Client: How does a small helical binder grip a surface that mixes aromatic rings, hydroxyls, positive charges and exposed backbone? Covering the greasy parts risks cutting the polar ones off from water. My target is a molybdate transport system regulatory protein, possibly just one domain of it.

Target: MSSENRLHFSASRSKQISNATDVMTDAPQPPLKPILRISFSGQDRLGRGKMELLEHIQETGSISAAGRAMDMSYRRAWLLISELNHMFREPVVESQRGGQKGGGAALTPFGEELLRRFRSMETTLRAAIADDLNWLEINRNPAEASSEKS

Starting binder, 64 residues: NKPAEYNLRFYGTLFERLEEAKKKREEAGGESDDEDAIAADDPEFVEFYDEQMKKLEEEIAANQ

This is the structural model for those sequences.
Amino acid sequence: MSSENRLHFSASRSKQISNATDVMTDAPQPPLKPILRISFSGQDRLGRGKMELLEHIQETGSISAAGRAMDMSYRRAWLLISELNHMFREPVVESQRGGQKGGGAALTPFGEELLRRFRSMETTLRAAIADDLNWLEINRNPAEASSEKS
Amino acid sequence: NKPAEYNLRFYGTLFERLEEAKKKREEAGGESDDEDAIAADDPEFVEFYDEQMKKLEEEIAANQ
Repeated sequence: MSSENRLHFSASRSKQISNATDVMTDAPQPPLKPILRISFSGQDRLGRGKMELLEHIQETGSISAAGRAMDMSYRRAWLLISELNHMFREPVVESQRGGQKGGGAALTPFGEELLRRFRSMETTLRAAIADDLNWLEINRNPAEASSEKS
Repeated sequence: NKPAEYNLRFYGTLFERLEEAKKKREEAGGESDDEDAIAADDPEFVEFYDEQMKKLEEEIAANQ
């Protein structure tokens, strides 16, 4: 196994502005949101976009509905699913015929486990770097931090 | 090559959906907001589909 799998982290500015009326003190919210992306050897990547697409497929049973929920082109949605189904020994998404609009889709048991594990990794990562995220937040340009209200 | 064979069948269902959506649109007088019908008339989407199928068929053939 000569390829390298490395975790890619990027902190993103997360805006949680829906009525911060009950935001307790100056620092209780965790304003920064790390974004986990795992780069496999070659070109394969596993990150939020693919995971969100899987969640929407699980919720709607439809690739087109999932793509619309993410404002994603139909072509892009099929490409991401195809990439997921190619990345592993088992398929992640399976096609389901029938239903009201036809052409449905569902996660396989492997796909459900992949999603569960990825969300677990995100939770673990956030907990592990919480102090660093706080350090980043308190050292932000005050002008940028206050813009979340607009 | 199980992943490539699965994806070939997976894209096969897309082809069937595109063909069915085109027929339904023609029967409805040429109007549809069905994304499968829209995709079937989009040259970029058709090219994408053809490219994916070609890549998968080549991968399967190379692993035989």

Consultant: Shape and hydrogen bonding have to be solved together. Every structure and outcome here is computed, and none is measured. The residues we discuss belong to the binder when numbered below 60, and to the target when above.

Client: Take Tyr11Phe + Leu14Gln + Ile38Lys. Tyr11 rests on Trp78 and hydrogen-bonds to Ser82, Leu14 touches Trp78, and Ile38 has no lasting contact.

Consultant: This variant scores far above the start and becomes the best design so far. Phe11 loses the hydrogen bond but fits against Trp78, Ile81 and Ser82. Gln14 meets Ile63 and hydrogen-bonds to Ser95 and the Gly104 backbone, while Lys38 stays clear. A nonpolar ring and an amide may each suit their surroundings better, though their contributions cannot be separated.

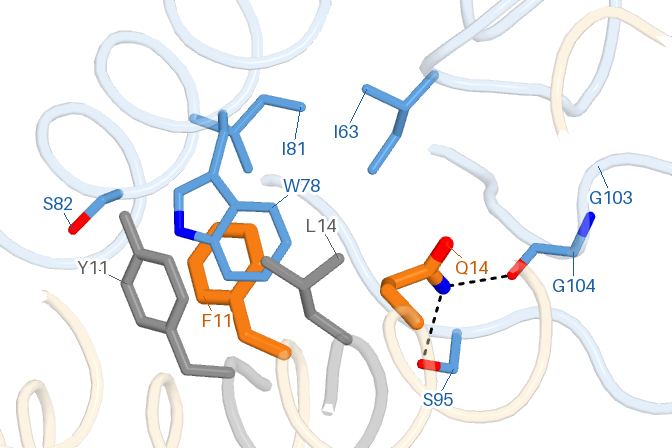
Tyr11Phe and Leu14Gln near Trp78, Ser82 and Ser95, with old side chains gray, new ones orange and target residues blue. In every panel, a dashed line is a polar contact in that particular model; the discussion ignores those that don't recur across predictions.

Client: Building on that, what about Tyr6Trp + Phe11Met + Arg17His? Tyr6 touches Asn85 and Pro91 and bonds to the Val93 backbone. Phe11 covers the Trp78 patch, and Arg17 bonds to the Gly103 backbone.

Consultant: Predicted affinity is lower. Trp6 shifts toward Arg89 and Glu90, Met11 keeps only Trp78, and His17 bonds to the Gly102 backbone. Losing the Val93 hydrogen bond and some ring packing probably costs it.

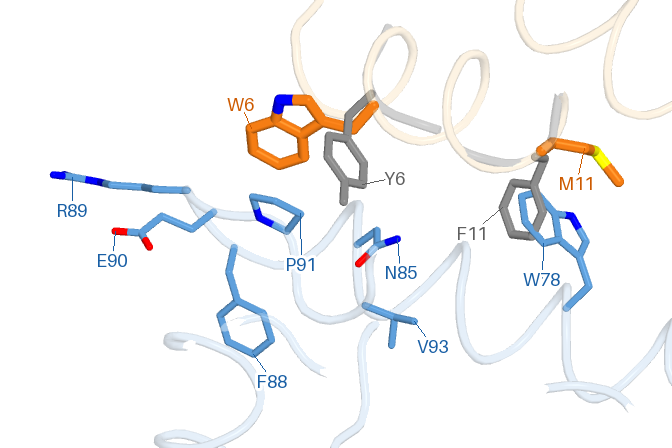
Tyr6Trp and Phe11Met with Trp78, Pro91 and Val93.

Client: And Phe10Asp + Thr13Arg + Gln52Phe? Phe10 sits among Ile63, Ile81 and residues 93 to 95, Thr13 touches Ser95, and Gln52 grazes Trp78 and Leu79.

Consultant: It comes out far behind in the prediction, with no reliable binding arrangement. Putting a carboxylate among nonpolar side chains is the likeliest cause, since it must shed water with little in return.

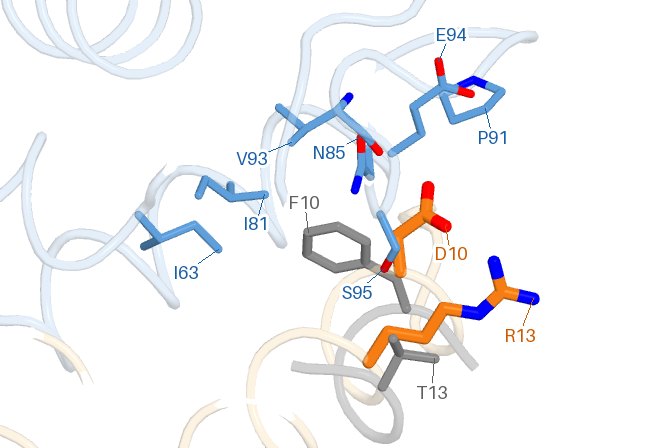
Phe10Asp and Thr13Arg overlaid on the earlier pose, near Ile63, Ile81 and Ser95.

Client: What of Glu35Tyr + Phe48Leu? Glu35 touches Ser64 and Ala65 and forms a salt bridge with Arg68. Phe48 lies across Arg75, Trp78 and Leu79.

Consultant: The pair is predicted to be very harmful, and the binder's placement becomes uncertain. Tyrosine cannot supply the charge and leucine offers less surface; either could matter.

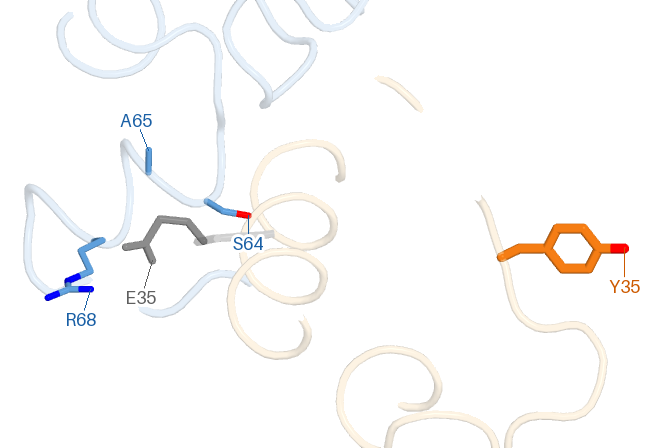
Glu35Tyr overlaid on the earlier pose, beside Ser64, Ala65 and Arg68.

Client: Suppose the rings stay, with Phe48Tyr + Tyr49Phe? Both original residues touch Trp78, and Phe48 also meets Arg75 and Leu79.

Consultant: That scores below the best design so far. Both rings keep their partners, but Tyr6 and Asn7 lose Asn85, and Phe11 loses Ile81. Local contacts do not explain why moving a hydroxyl does this.

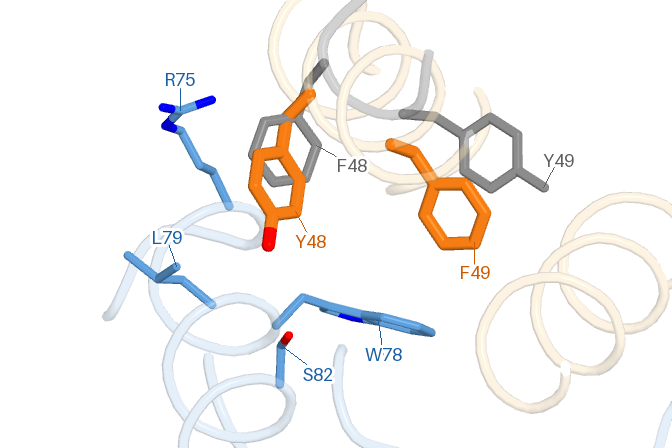
Phe48Tyr and Tyr49Phe with Arg75, Trp78 and Leu79.

Client: How about Phe48Leu + Glu59Gln? Phe48 spans Arg75, Trp78 and Leu79, and Glu59 hydrogen-bonds to His86.

Consultant: Predicted affinity is much lower. Leu48 no longer reaches Trp78, Tyr49 loses it too, and Gln59 only brushes His86. Leucine may be too short to cover the tryptophan ring.

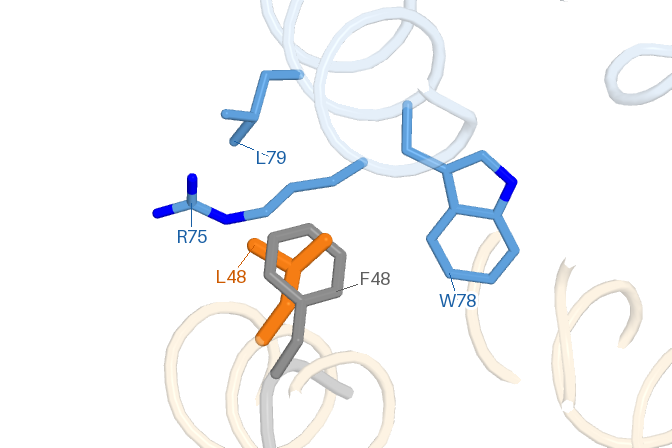
Phe48Leu beside Arg75, Trp78 and Leu79.

Client: And Phe48Tyr + Glu59Asp, changing those same contacts?

Consultant: They are predicted to be harmless but bring no gain, so neither is kept. Tyr48 touches only Arg75, and Asp59 lets go of His86. The His86 bond thus seems dispensable, and lost Trp78 contact at position 48 cannot fully explain leucine's result.

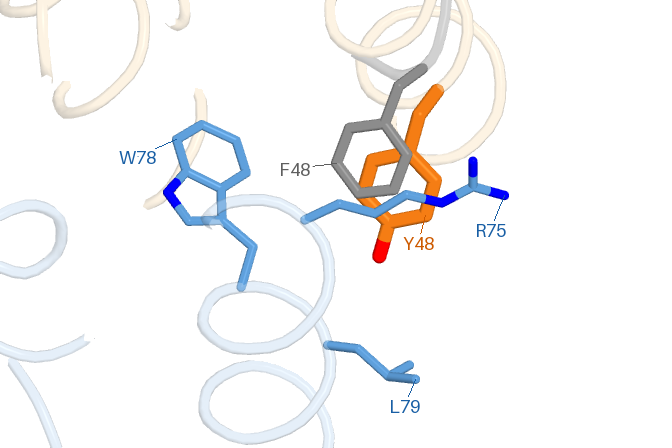
Phe48Tyr beside Arg75, Trp78 and Leu79.

Client: What happens with Phe11Met + Leu18Tyr + Lys38Gln? Phe11 meets Trp78, Ile81 and Ser82, Leu18 touches Tyr74, and Lys38 has no stable partner.

Consultant: The variant scores far below the best design so far, and no dependable complex emerges. An earlier Met11 variant still docked, so crowding by Tyr18 may add to the loss of the ring.

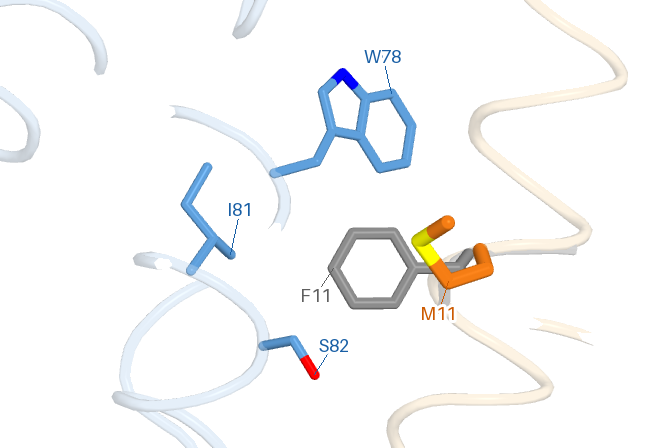
Phe11Met with Trp78, Ile81 and Ser82.

Client: Consider Asn7Ser + Phe11Ile + Ala39Glu. Asn7 hydrogen-bonds to Ser82 and Asn85, Phe11 lies on the Trp78 patch, and Ala39 touches Tyr74.

Consultant: This falls far behind in the prediction, without a trustworthy pose. Serine may be too short, isoleucine the wrong shape, or glutamate too polar against Tyr74.

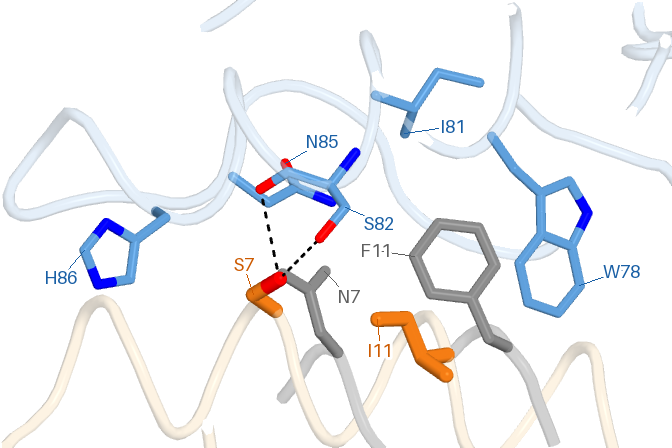
Asn7Ser and Phe11Ile near Trp78, Ser82 and Asn85.

Client: And Asn7Met + Leu18His + Phe45His? Asn7 bonds to Ser82 and Asn85, Leu18 touches Tyr74, and Phe45 meets Tyr74 and Trp78.

Consultant: Together they are predicted to be severely harmful, leaving the docking unresolved. Methionine cannot reproduce the amide's hydrogen bonds, and two polar histidines plausibly cover the aromatic patch poorly.

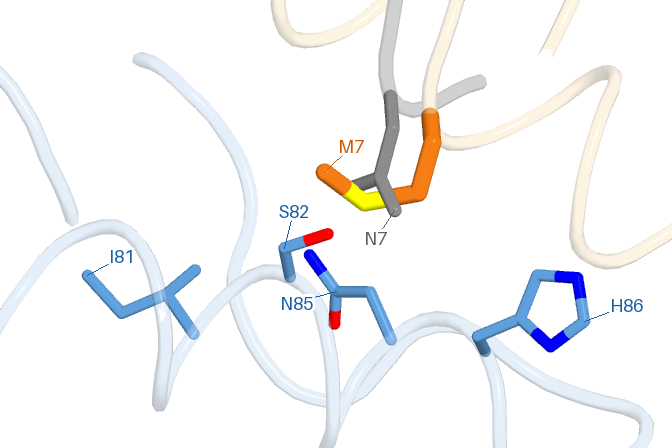
Asn7Met near Ser82, Asn85 and His86.

Client: What about Pro3Leu + Arg17Asp + Phe48Met? Pro3 touches His86, Arg17 bonds to the Gly103 backbone, and Phe48 spans Arg75, Trp78 and Leu79.

Consultant: Predicted affinity is about unchanged, and the best design so far stands. Leu3 moves to Glu90 and Pro91, Asp17 still bonds to Gly103, and Met48 keeps all three partners. Position 48 apparently needs no ring, although new bonds from Gln52 to Trp78 and Ser82 could mask losses.

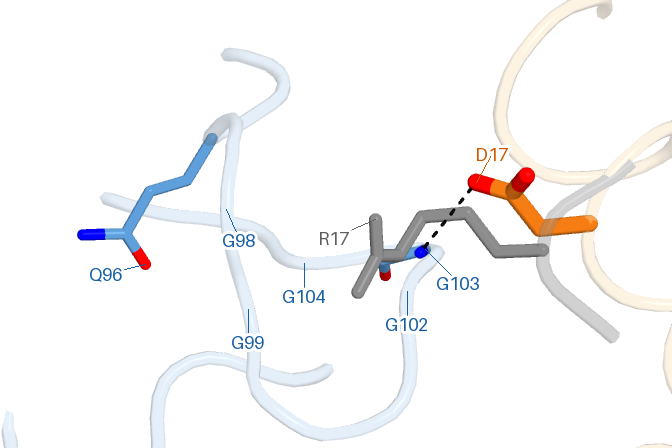
Arg17Asp beside Gly102, Gly103 and Gly104.

Client: How does Ala39Val + Ala40Leu fare? Ala39 touches Tyr74, while Ala40 has no regular target contact.

Consultant: It comes out ahead in the prediction, and both mutations are carried forward. Val39 stays on Tyr74 and Leu40 remains off the target. Valine may fit the ring more snugly, or leucine may steady the binder; the unchanged contacts do not say which.

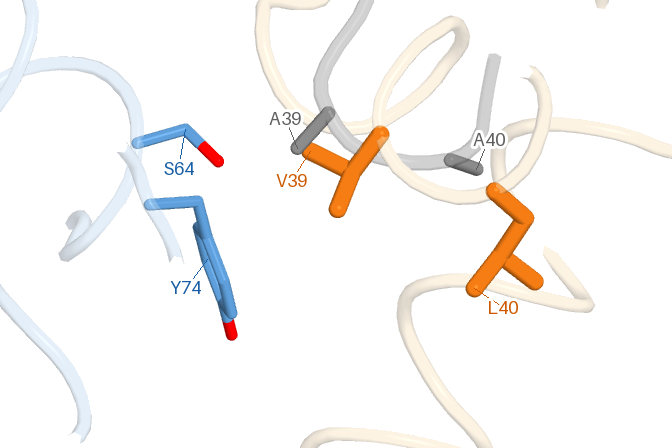
Ala39Val and Ala40Leu with Ser64 and Tyr74.

Client: From there, Leu18Val + Gln52Met? Leu18 rests on Tyr74, and Gln52 skims Trp78 and Leu79.

Consultant: Predicted affinity is higher, making this the best design so far. Val18 now touches Trp78, and Met52 lightly meets Trp78 and Ser82. Gln14 also gains Trp78, and Glu35 hydrogen-bonds to Tyr74. The smaller valine may let its neighbours settle around both rings, though methionine could contribute.

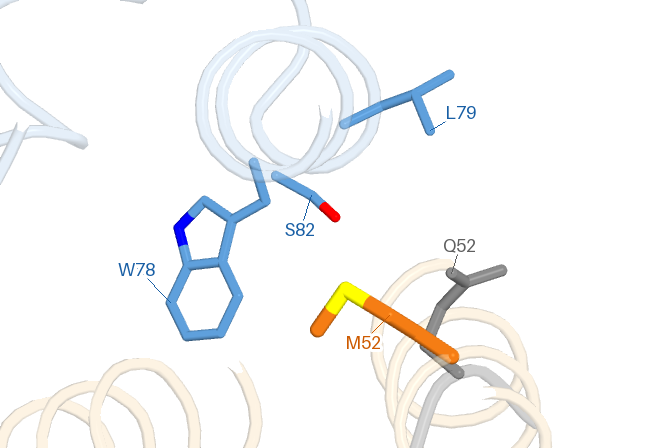
Gln52Met near Trp78, Leu79 and Ser82.

Client: And Val39Phe + Tyr49Arg? Val39 touches Tyr74, and Tyr49 touches Trp78.

Consultant: That scores far below the best design so far. Phe39 adds Ser64, but Glu35 loses its packing with Ser64, Ala65 and Arg68, and Arg49 leaves the target. The bulky ring may displace Glu35 while Trp78 loses cover.

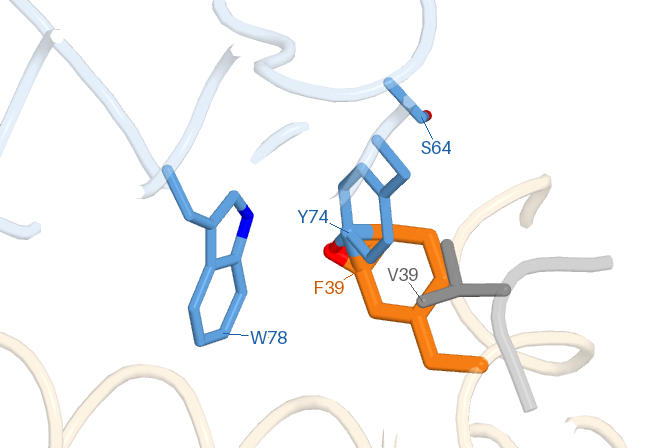
Val39Phe with Ser64, Tyr74 and Trp78.

Client: What of Phe11Gln + Tyr49Gln? Both rings contact Trp78, and Phe11 also meets Ile81 and Ser82.

Consultant: Predicted affinity is far lower, and no convincing pose remains. Two flexible amides are probably poor substitutes for broad rings against tryptophan.

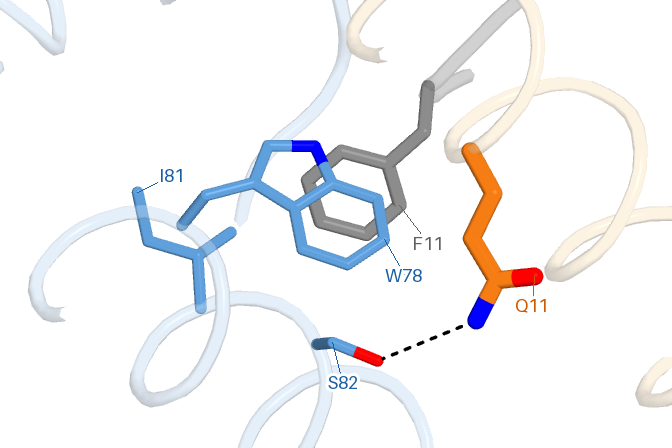
Phe11Gln beside Trp78, Ile81 and Ser82.

Client: Take Asn7Gln + Gly30Glu. Asn7 bonds to Asn85 and the Ser82 backbone, while Gly30 sits in a loop without sustained target contact.

Consultant: The variant comes out well behind in the prediction. Gln7 bonds to Ser82 but misses Asn85, which Tyr6 also loses, and Glu30 gains no partner. The longer amide may shift the first helix, or the loop may need glycine's flexibility.

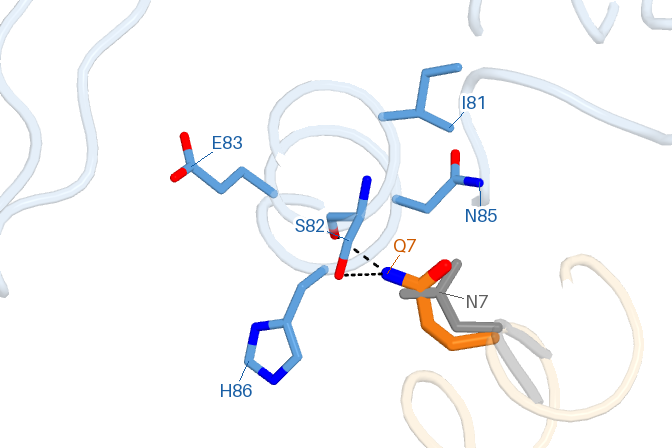
Asn7Gln with Ser82, Asn85 and His86.

Client: How about Phe45His + Tyr49Lys? Phe45 lies against Tyr74, Arg75 and Trp78, and Tyr49 against Trp78.

Consultant: These are predicted to be very harmful. His45 makes only a hydrogen bond to Tyr74, Lys49 disengages, and Glu35 loses Tyr74. Even a new salt bridge from Asp42 to Arg75 seems unable to repay the lost aromatic packing.

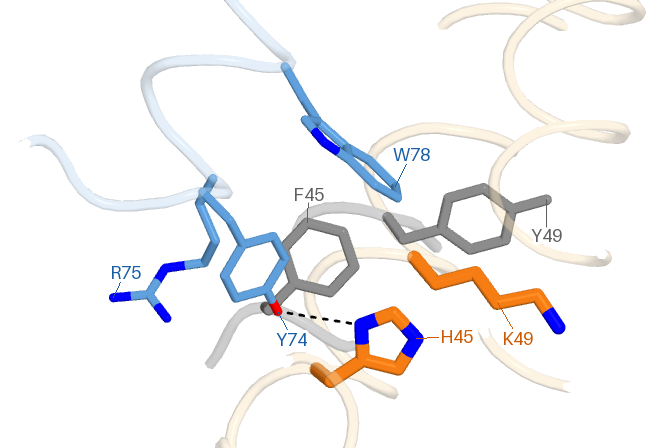
Phe45His and Tyr49Lys near Tyr74, Arg75 and Trp78.

Client: And Asn7Gln + Gln14Arg? Asn7 bonds to Ser82 and Asn85. Gln14 touches Ile63 and Trp78 and bonds to Ser95 and the Gly104 backbone.

Consultant: It scores far below the best design so far. Arg14 bonds to the Gly103 and Gly104 backbones but gives up Ile63 and Ser95. Gln7 again misses Asn85, as does Tyr6. The repetition casts suspicion on Gln7, though neither mutation appears alone.

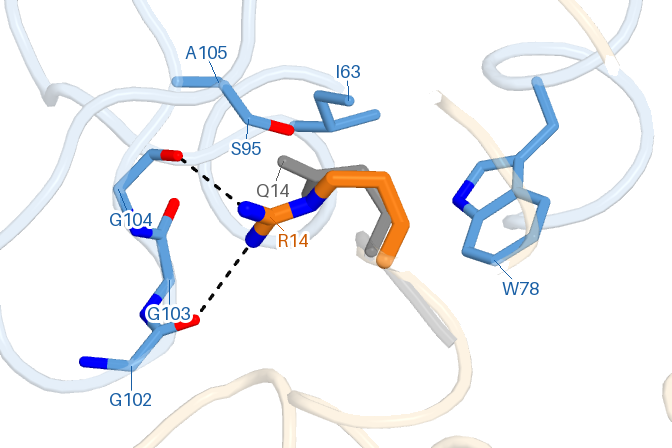
Gln14Arg with Ile63, Ser95, Gly103 and Gly104.

Client: Which design is best overall?

Consultant: The one carrying Tyr11Phe + Leu14Gln + Leu18Val + Ile38Lys + Ala39Val + Ala40Leu + Gln52Met. Its predicted affinity is far higher than the start's, and its interface is modelled with confidence.

Final binder: NKPAEYNLRFFGTQFERVEEAKKKREEAGGESDDEDAKVLDDPEFVEFYDEMMKKLEEEIAANQ

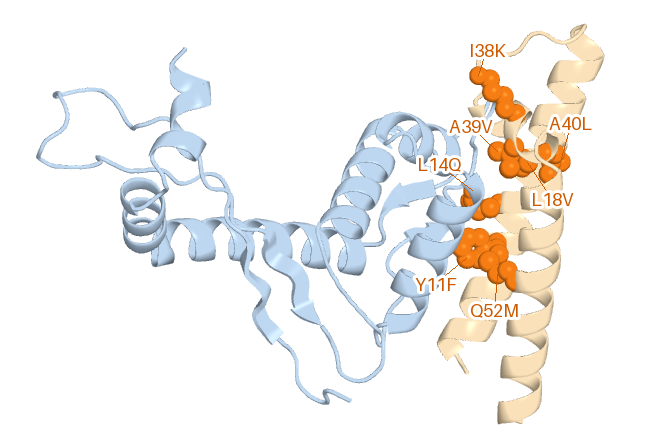
The final complex, with the target pale blue, the binder pale orange and side chains that differ from the start as orange spheres.

Client: So what does this target want from a binder?

Consultant: The predictions favor nonpolar cover over Tyr74, Trp78 and Ile81: aromatic rings at binder positions 10, 11, 45 and 49, and compact valines at 18 and 39. Position 48 takes phenylalanine and can tolerate methionine or tyrosine.

Around that core, they favor polar groups with the right reach: Tyr6 to the Val93 backbone, Asn7 to Ser82 and Asn85, Gln14 to Ser95 and Gly104, and Glu35 beside Arg68 and Tyr74. Positions 3, 17 and 59 appear more forgiving.

Because the mutations come in groups, each preference is an inference. On that basis, avoid charged or strongly polar replacements for the core rings, leucine at 48, large rings at 18 or 39, and lengthening the side chains at 7 or 14.